The target is a STAS/SEC14 domain-containing protein from Alphaproteobacteria.

Target sequence: MPIRWTFDRSTRLVTATATGPVGIDDFNGYLREVAAEGCVGYQTIFSFQAAGVELGLKEIAALSQQAKDRVRDDVSDGRIALIAASDAEREMGAYFMQRMGTQRPCQIFDSMEEARAWLGLPPDPPTASRD

Starting antibody Fv, with its heavy chain (HC) and light chain (LC) each numbered sequentially: VH: EVKLHQSGAELVNPGASVKISCKAPGYISKVRKMEWVKQRPGHGLEWIGEINTKKGETNYNEKFKDKATFTADTSSNTAYMQLSSLTSDDSAVYYCAKLLYLYWGQGTTVTVSS VL: DIELTQSPSSMYASLGERVTITCKASQDISDKLNWFQQKPGKSPKTLIYHADLLEDGVPSRFSGSGSGQDYSLIISSLEFEDMGIYYCLQSKKTPRTFGGGTKLELK

Folding the sequences together gives this model.
Amino acid sequence: MPIRWTFDRSTRLVTATATGPVGIDDFNGYLREVAAEGCVGYQTIFSFQAAGVELGLKEIAALSQQAKDRVRDDVSDGRIALIAASDAEREMGAYFMQRMGTQRPCQIFDSMEEARAWLGLPPDPPTASRD
Amino acid sequence: EVKLHQSGAELVNPGASVKISCKAPGYISKVRKMEWVKQRPGHGLEWIGEINTKKGETNYNEKFKDKATFTADTSSNTAYMQLSSLTSDDSAVYYCAKLLYLYWGQGTTVTVSS
Amino acid sequence: DIELTQSPSSMYASLGERVTITCKASQDISDKLNWFQQKPGKSPKTLIYHADLLEDGVPSRFSGSGSGQDYSLIISSLEFEDMGIYYCLQSKKTPRTFGGGTKLELK
Repeated sequence: MPIRWTFDRSTRLVTATATGPVGIDDFNGYLREVAAEGCVGYQTIFSFQAAGVELGLKEIAALSQQAKDRVRDDVSDGRIALIAASDAEREMGAYFMQRMGTQRPCQIFDSMEEARAWLGLPPDPPTASRD
Repeated sequence: EVKLHQSGAELVNPGASVKISCKAPGYISKVRKMEWVKQRPGHGLEWIGEINTKKGETNYNEKFKDKATFTADTSSNTAYMQLSSLTSDDSAVYYCAKLLYLYWGQGTTVTVSS
Repeated sequence: DIELTQSPSSMYASLGERVTITCKASQDISDKLNWFQQKPGKSPKTLIYHADLLEDGVPSRFSGSGSGQDYSLIISSLEFEDMGIYYCLQSKKTPRTFGGGTKLELK
């Protein structure tokens, strides 16, 4: 399970972490699980910090199209915060966001603290992440 | 159409310096590589170099290393290119670009008077 | 430095015509090739990146092909708005290098 994620209905928040090399099937699986929990419109923090992401530009294009196809008129669009640790991850995130267009406010951050502040969330509690 | 925003046209004397700014909107500002390109009338496009706007690391085309100096201000999401010791050969349109040229600036025309 | 040779340097074409512009690299660039359109007085506009990926919002009559050293930009059915100058760029190595351009004019 190279993508681990949790959700919080009270804040309408999805938090996800890529923990190893991830491909297109891993992202599609994650998106299906989020949809199954009814979280498609939630604010999202997606972190690349634990490991590299192995997606080529063609795979990023396919993923962005699938994400666009999941948009529904009756779902409130939450902001998407991407946390990137390398310039390669920032570029991949920017390619994805460019292809998503303006439908959903998106931003790239260096840290969880910055991402949470942008979403209007309190600072993350100081705990070691084992999840 | 989303574009990088560059500073306005410059008319300058030979031997002077000029500083061109380039600002990226939204998440594009988080892509740290900024590239600079020169286009002269009747000539093609020439790569001047690149800067990592967070780390300040630069890579200059050898042809321009004594002509151009890149800097960046992360607090304003603005990159700068200074051109020094201007001659008529420096009269050109200068562009900034990001994300492997998916985003271009509108161009800054520099005219060096005789 | 990697040299890009664009052909033709200029051409005339009729509306509805299929147009092909080529870009040959002096060495393998592993599909790290972009195509741009530039209209008079305007900045370049990216059409194609990574040899064959169409930029969002670019009409589907544009396509890219090729691999290794040999790349092509294709306009399947020329429209009036397609007049301008087309450039290729390689991003495999620094210094980045551009093709010499192809001026496309209405016949």

All structures and binding changes here come from computation, not experiment.

## Round 1: LC L53E

LC L53, in CDR-L2, rests against target L57 and K58. What does LC L53E do to the interaction?

Result: It greatly loosens the predicted interaction, and the starting design remains the parent. The complex cannot be modelled reliably. Glutamate could in principle pair with K58, but leucine's nonpolar contact with L57 and the lysine's hydrocarbon stem probably matters more.

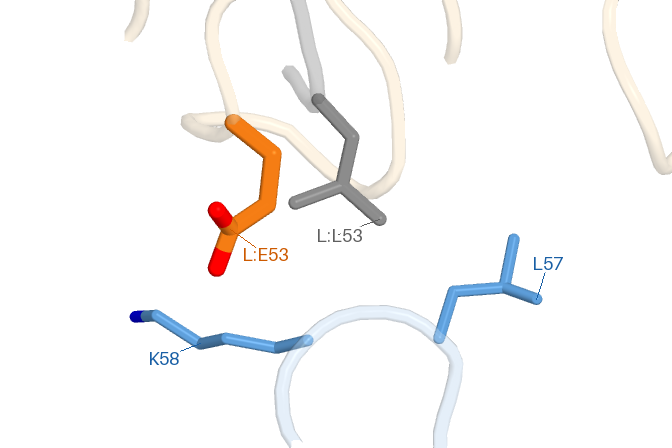
LC L53E, with the old side chain in gray, the new one in orange, and target L57 and K58 in blue. Each close-up shows one of several predicted models, with close polar atoms joined by dashes; the text goes by what most predictions agree on, which may be fewer bonds.

## Round 2: HC Y103Q

HC Y103, in CDR-H3, lies against target Q98. Does the HC Y103Q variant gain or lose affinity compared with the parent?

Result: It is predicted to lose much of its affinity and is dropped. No dependable binding arrangement emerges. The aromatic ring may give Q98, or the binder's own loop, support that flexible glutamine cannot.

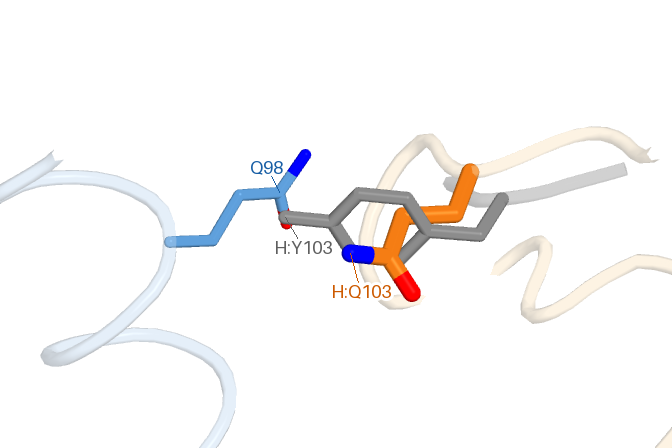
HC Y103Q beside target Q98.

## Round 3: HC L100V

HC L100, in CDR-H3, has no consistent contact with the target. Does HC L100V make the antibody less effective at binding?

Result: Yes, far less effective in the prediction, so leucine stays. The variant cannot be placed with confidence, and contacts do not explain why. Perhaps short, beta-branched valine leaves a gap or reshapes the loop.

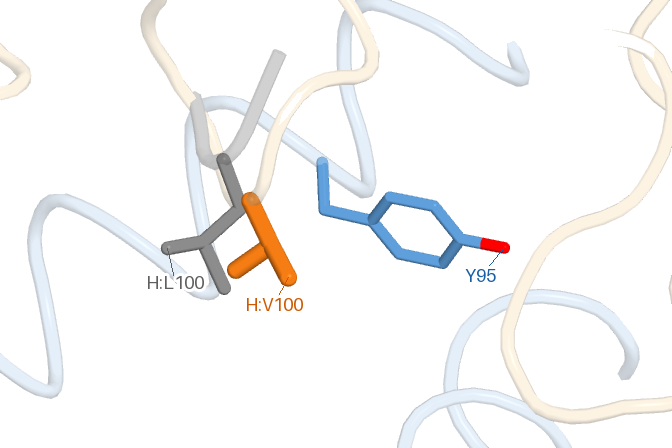
HC L100V with target Y95.

## Round 4: HC Y27K/L99H

HC Y27, in CDR-H1, touches target A94, M97, Q98 and Q107 and hydrogen-bonds to the Q98 backbone. HC L99, in CDR-H3, meets target E91, A94 and Y95. How does HC Y27K/L99H affect the interaction?

Result: The modelled interaction loosens sharply, and neither substitution is kept. There is no trustworthy bound structure. Charged or polar groups may be costly to bury around target A94, though the blame cannot be assigned to either substitution alone.

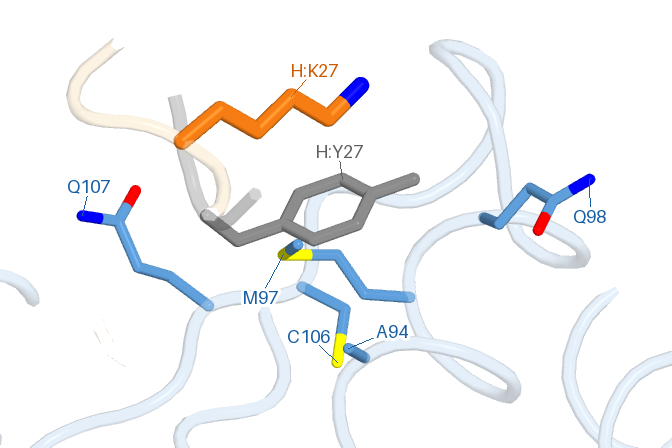
HC Y27K with target A94, M97, Q98, C106 and Q107.

## Round 5: HC K30R/Y101F

HC K30, in CDR-H1, leans on target strand residues Q107 and I108, while HC Y101, in CDR-H3, has no regular target partner. Is affinity gained or lost with HC K30R/Y101F?

Result: Predicted affinity is gained, and this variant becomes the parent. HC R30 touches target I108, hydrogen-bonds to its backbone and forms a salt bridge with target E114. HC F101 makes no lasting contact. Elsewhere, HC L102 meets target Q98, and the LC L54 backbone hydrogen-bonds to target R99. Arginine's extra hydrogen-bond donors plausibly suit the strand, but the two substitutions are not tested separately.

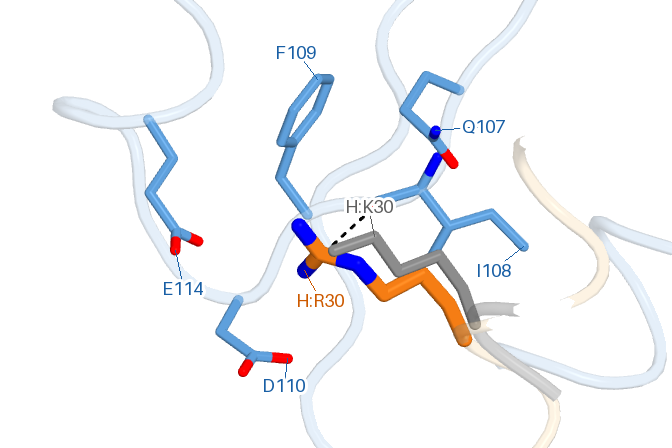
HC K30R with target Q107, I108, F109, D110 and E114.

## Round 6: HC Y27I

HC Y27 now contacts target A94, M97, Q107 and I108 and hydrogen-bonds to the Q98 backbone. Does HC Y27I render binding less effective?

Result: Yes, binding is computed to be less effective, so tyrosine stays. Isoleucine retains only M97. HC R30 gains a salt bridge with target D110, but HC L102 leaves target Q98 and LC D56 loses its bridge to target K68. In this parent, the smaller side chain seems unable to span helix and strand.

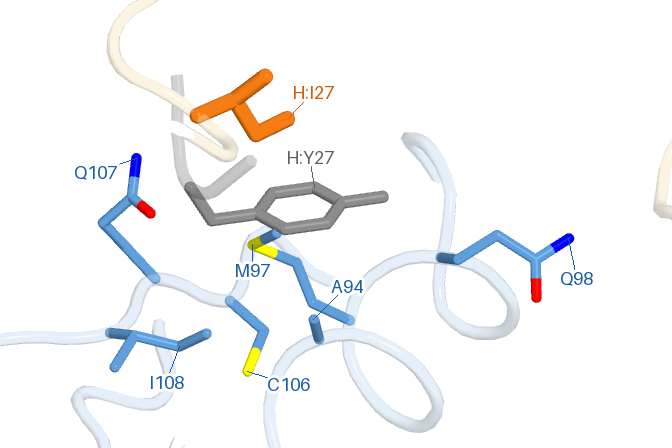
HC Y27I with target A94, M97, Q98, C106, Q107 and I108.

## Round 7: HC L99V

HC L99 sits against E91, A94 and Y95 on a target helix. What happens to the interaction with HC L99V?

Result: It is predicted to loosen drastically, and the parent stands. No convincing complex is found. Valine is still hydrophobic, which suggests that leucine's reach and shape matter too.

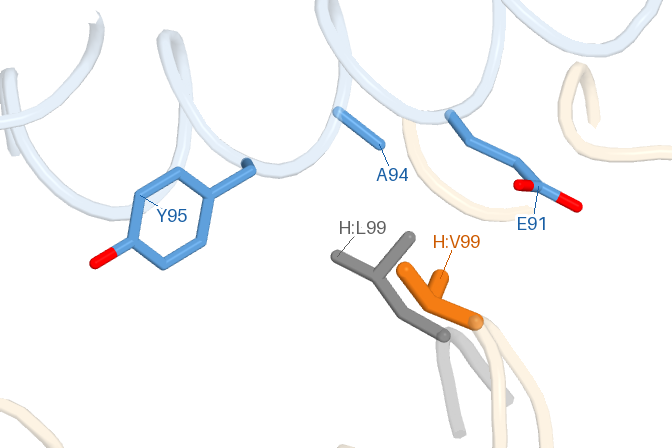
HC L99V with target E91, A94 and Y95.

## Round 8: LC D52N

LC D52, in CDR-L2, forms a salt bridge with target K58. Does LC D52N raise or lower affinity?

Result: It lowers the expected affinity and is set aside. Asparagine holds no target contact, and HC L102 slips from target Q98. Since the side chain hardly changes size, the missing negative charge is the likely cause.

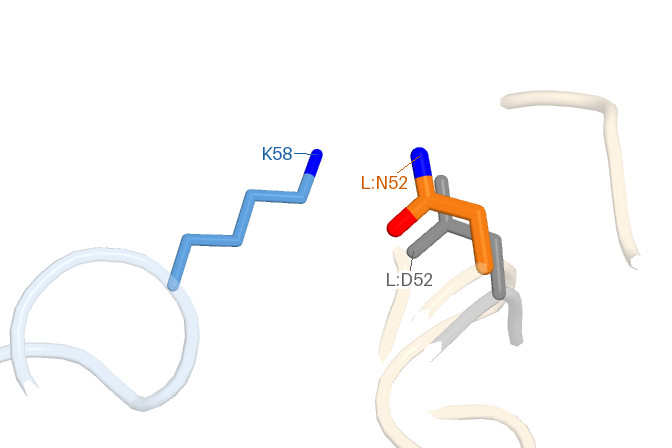
LC D52N with target K58.

## Round 9: LC L54Y

LC L54, in CDR-L2, hydrogen-bonds through its backbone to target R99. Is the antibody less effective with LC L54Y?

Result: Yes, its modelled binding is weaker, so leucine remains. Tyrosine only grazes R99, and the bridge between LC D56 and target K68 disappears. The bulkier ring may shift the loop, disturbing even a bond made by the backbone.

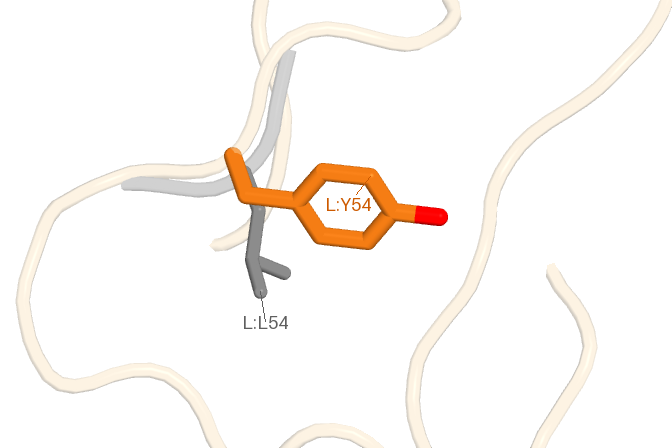
LC L54Y, with the old binder overlaid on the new pose and no target residue near enough to show.

## Round 10: HC L100F

In the current parent, HC L100 just brushes target Y95. What does HC L100F do to the interaction?

Result: It tightens the predicted interaction and is carried forward. Phenylalanine reaches target L57 and E91. HC V2, Y27 and R30 gain contacts with target Q98, C106 and Q107, respectively. Meanwhile, HC L102 loses target Q98, and LC Y49 loses its packing against target Y95 and its hydrogen bond to R99. The ring probably fills space that leucine leaves open, consistent with smaller valine faring poorly.

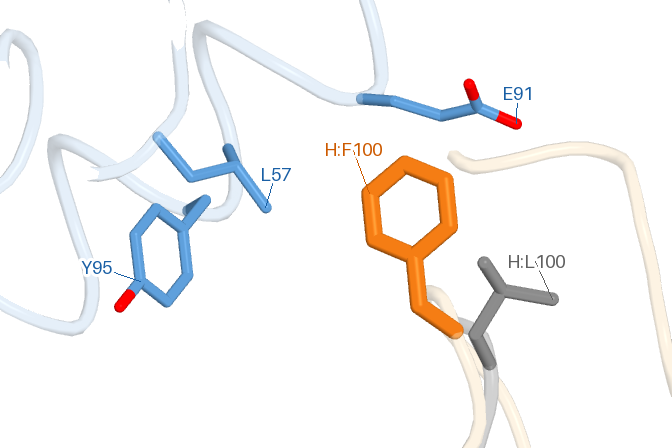
HC L100F with target L57, E91 and Y95.

## Round 11: HC L102F

HC L102, in CDR-H3, presses against target Y95. Does the HC L102F variant gain or lose affinity?

Result: It loses computed affinity and is discarded. Phenylalanine still touches Y95, and LC Y49 gains packing and a hydrogen bond there. However, HC V2 loses target Q98, LC L53 loses target A61, and the salt bridge from LC D52 to target K58 breaks. Extra bulk here may nudge both chains out of position.

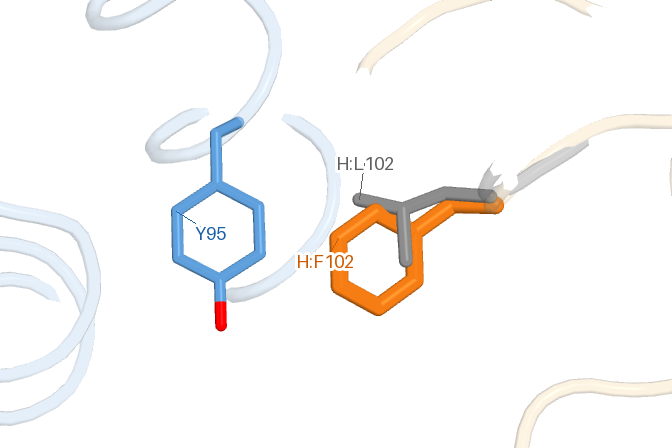
HC L102F beside target Y95.

## Round 12: HC Y27I in the current parent

HC Y27 now touches target A94, M97, Q98, C106, Q107 and I108, and hydrogen-bonds to the backbone and side chain of Q98. Does HC Y27I make this parent less effective at binding?

Result: No, it is predicted to be about equally effective, and the parent is retained. Isoleucine keeps all those partners except Q98, which HC I28 picks up. LC E55 loses its hydrogen bond to target Y95. The parent differs from that of round 6 only by HC L100F, which may seat the loop so that a smaller hydrophobic residue suffices.

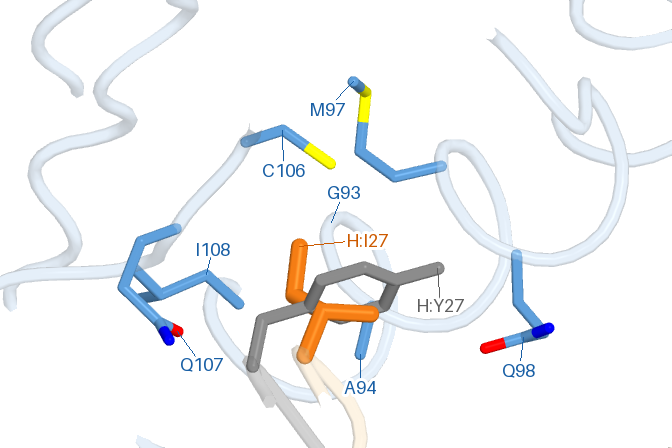
HC Y27I with target G93, A94, M97, Q98, C106, Q107 and I108.

## Round 13: HC M34Q

HC M34, in CDR-H1, makes no persistent target contact. How does the interaction respond to HC M34Q?

Result: The modelled interaction holds, with no notable change, and the parent keeps methionine. Glutamine does not engage the target either, which probably explains the tolerance, although LC L53 loses touch with target A61.

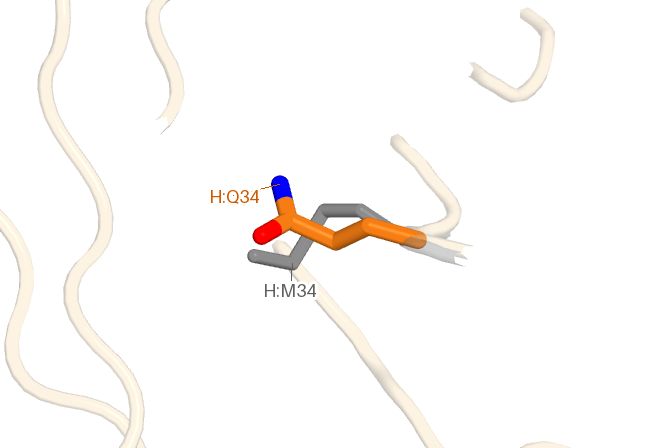
HC M34Q, with no target residue close enough to draw.

## Round 14: LC E55L

LC E55, in CDR-L2, hydrogen-bonds to target Y95. Does affinity rise or fall with LC E55L?

Result: Predicted affinity falls, so glutamate stays. Leucine merely skims target R99, while HC V2 loses target Q98 and LC L53 loses target A61. A nonpolar side chain likely makes a poor neighbor for the Y95 hydroxyl and charged R99.

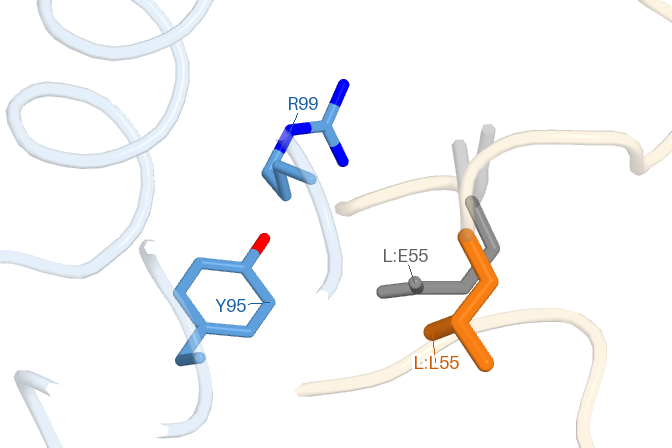
LC E55L with target Y95 and R99.

## Round 15: LC S91Y

LC S91, in CDR-L3, has no stable contact with the target. Does LC S91Y render the antibody less effective?

Result: No, it is predicted to bind more effectively and becomes the parent. The new tyrosine also lacks a target partner, but LC Y49 now lies against target Y95 and hydrogen-bonds to both Y95 and R99. LC L53, E55 and D56 lose their respective links to target A61, Y95 and K68. The benefit appears indirect, perhaps through firmer packing within the antibody.

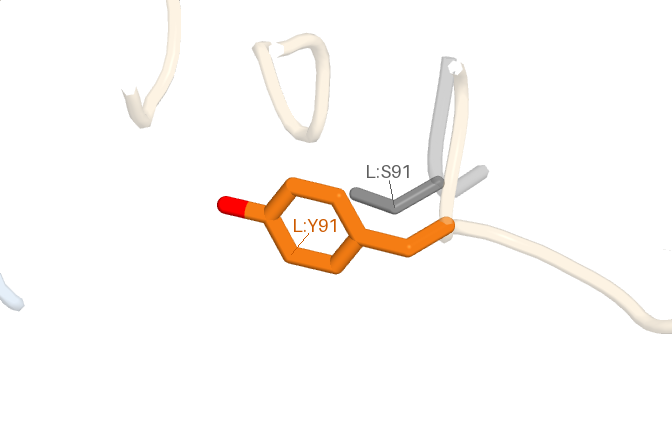
LC S91Y, with no target residue near enough to show.

## Round 16: HC L102H

HC L102 still rests on target Y95. What does HC L102H do to the interaction?

Result: It loosens the computed interaction and is not adopted. Histidine keeps the Y95 contact, and HC L99, HC Y103 and the LC L54 backbone gain links to target A94, Q98 and R99, respectively. However, HC V2 loses target Q98, and HC Y27 loses hydrogen bonds to target Q98 and the M97 backbone. As with phenylalanine, a flat ring may fit here less well than leucine.

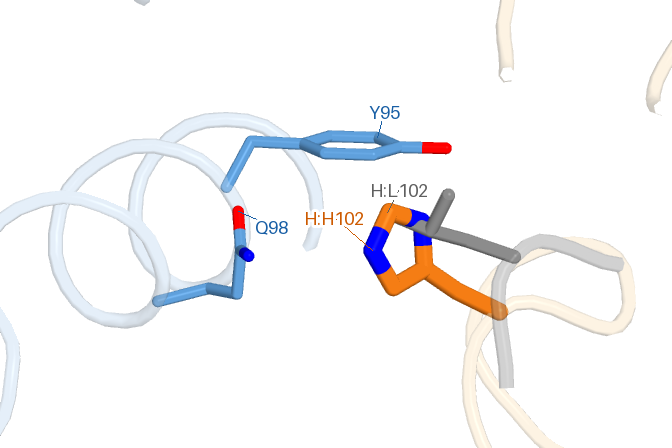
HC L102H with target Y95 and Q98.

## What the predictions favor

The best design comes from round 15 and carries HC K30R/L100F/Y101F and LC S91Y. It is predicted to bind far better than the start, with moderate confidence in its modelled interface.

Final sequence: VH: EVKLHQSGAELVNPGASVKISCKAPGYISRVRKMEWVKQRPGHGLEWIGEINTKKGETNYNEKFKDKATFTADTSSNTAYMQLSSLTSDDSAVYYCAKLFFLYWGQGTTVTVSS VL: DIELTQSPSSMYASLGERVTITCKASQDISDKLNWFQQKPGKSPKTLIYHADLLEDGVPSRFSGSGSGQDYSLIISSLEFEDMGIYYCLQYKKTPRTFGGGTKLELK

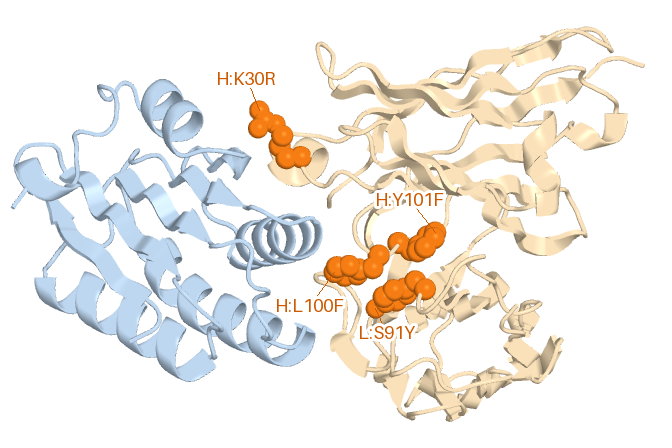
The whole final complex, with the target in pale blue, the binder in pale orange and side chains that differ from the start as orange spheres.

Against the target's helices, the predictions favor hydrophobic CDR-H3 residues of particular shapes: leucine at HC 99 against E91 and Y95, phenylalanine at HC 100 against L57 and M92, and leucine at HC 102 against Y95. Tyrosine is preferred to glutamine at HC 103.

Where the target's helix meets its strand, HC 27 suits tyrosine, with isoleucine matching it only once HC F100 is present. Arginine at HC 30, favored together with HC F101, bonds to the target I108 backbone, while positively charged HC R32 and K54 pair with target D110.

On the light chain, the predictions favor acidic D52 opposite target K58, nonpolar L53 against target L57 and K58, and glutamate at position 55. LC Y49 engages target Y95 and R99, apparently helped by tyrosine at LC 91.

They argue against shrinking HC 99 or 100 to valine, placing rings at HC 102 or LC 54, making HC 27 and 99 polar together, charging LC 53, or removing the acid at LC 52 or 55.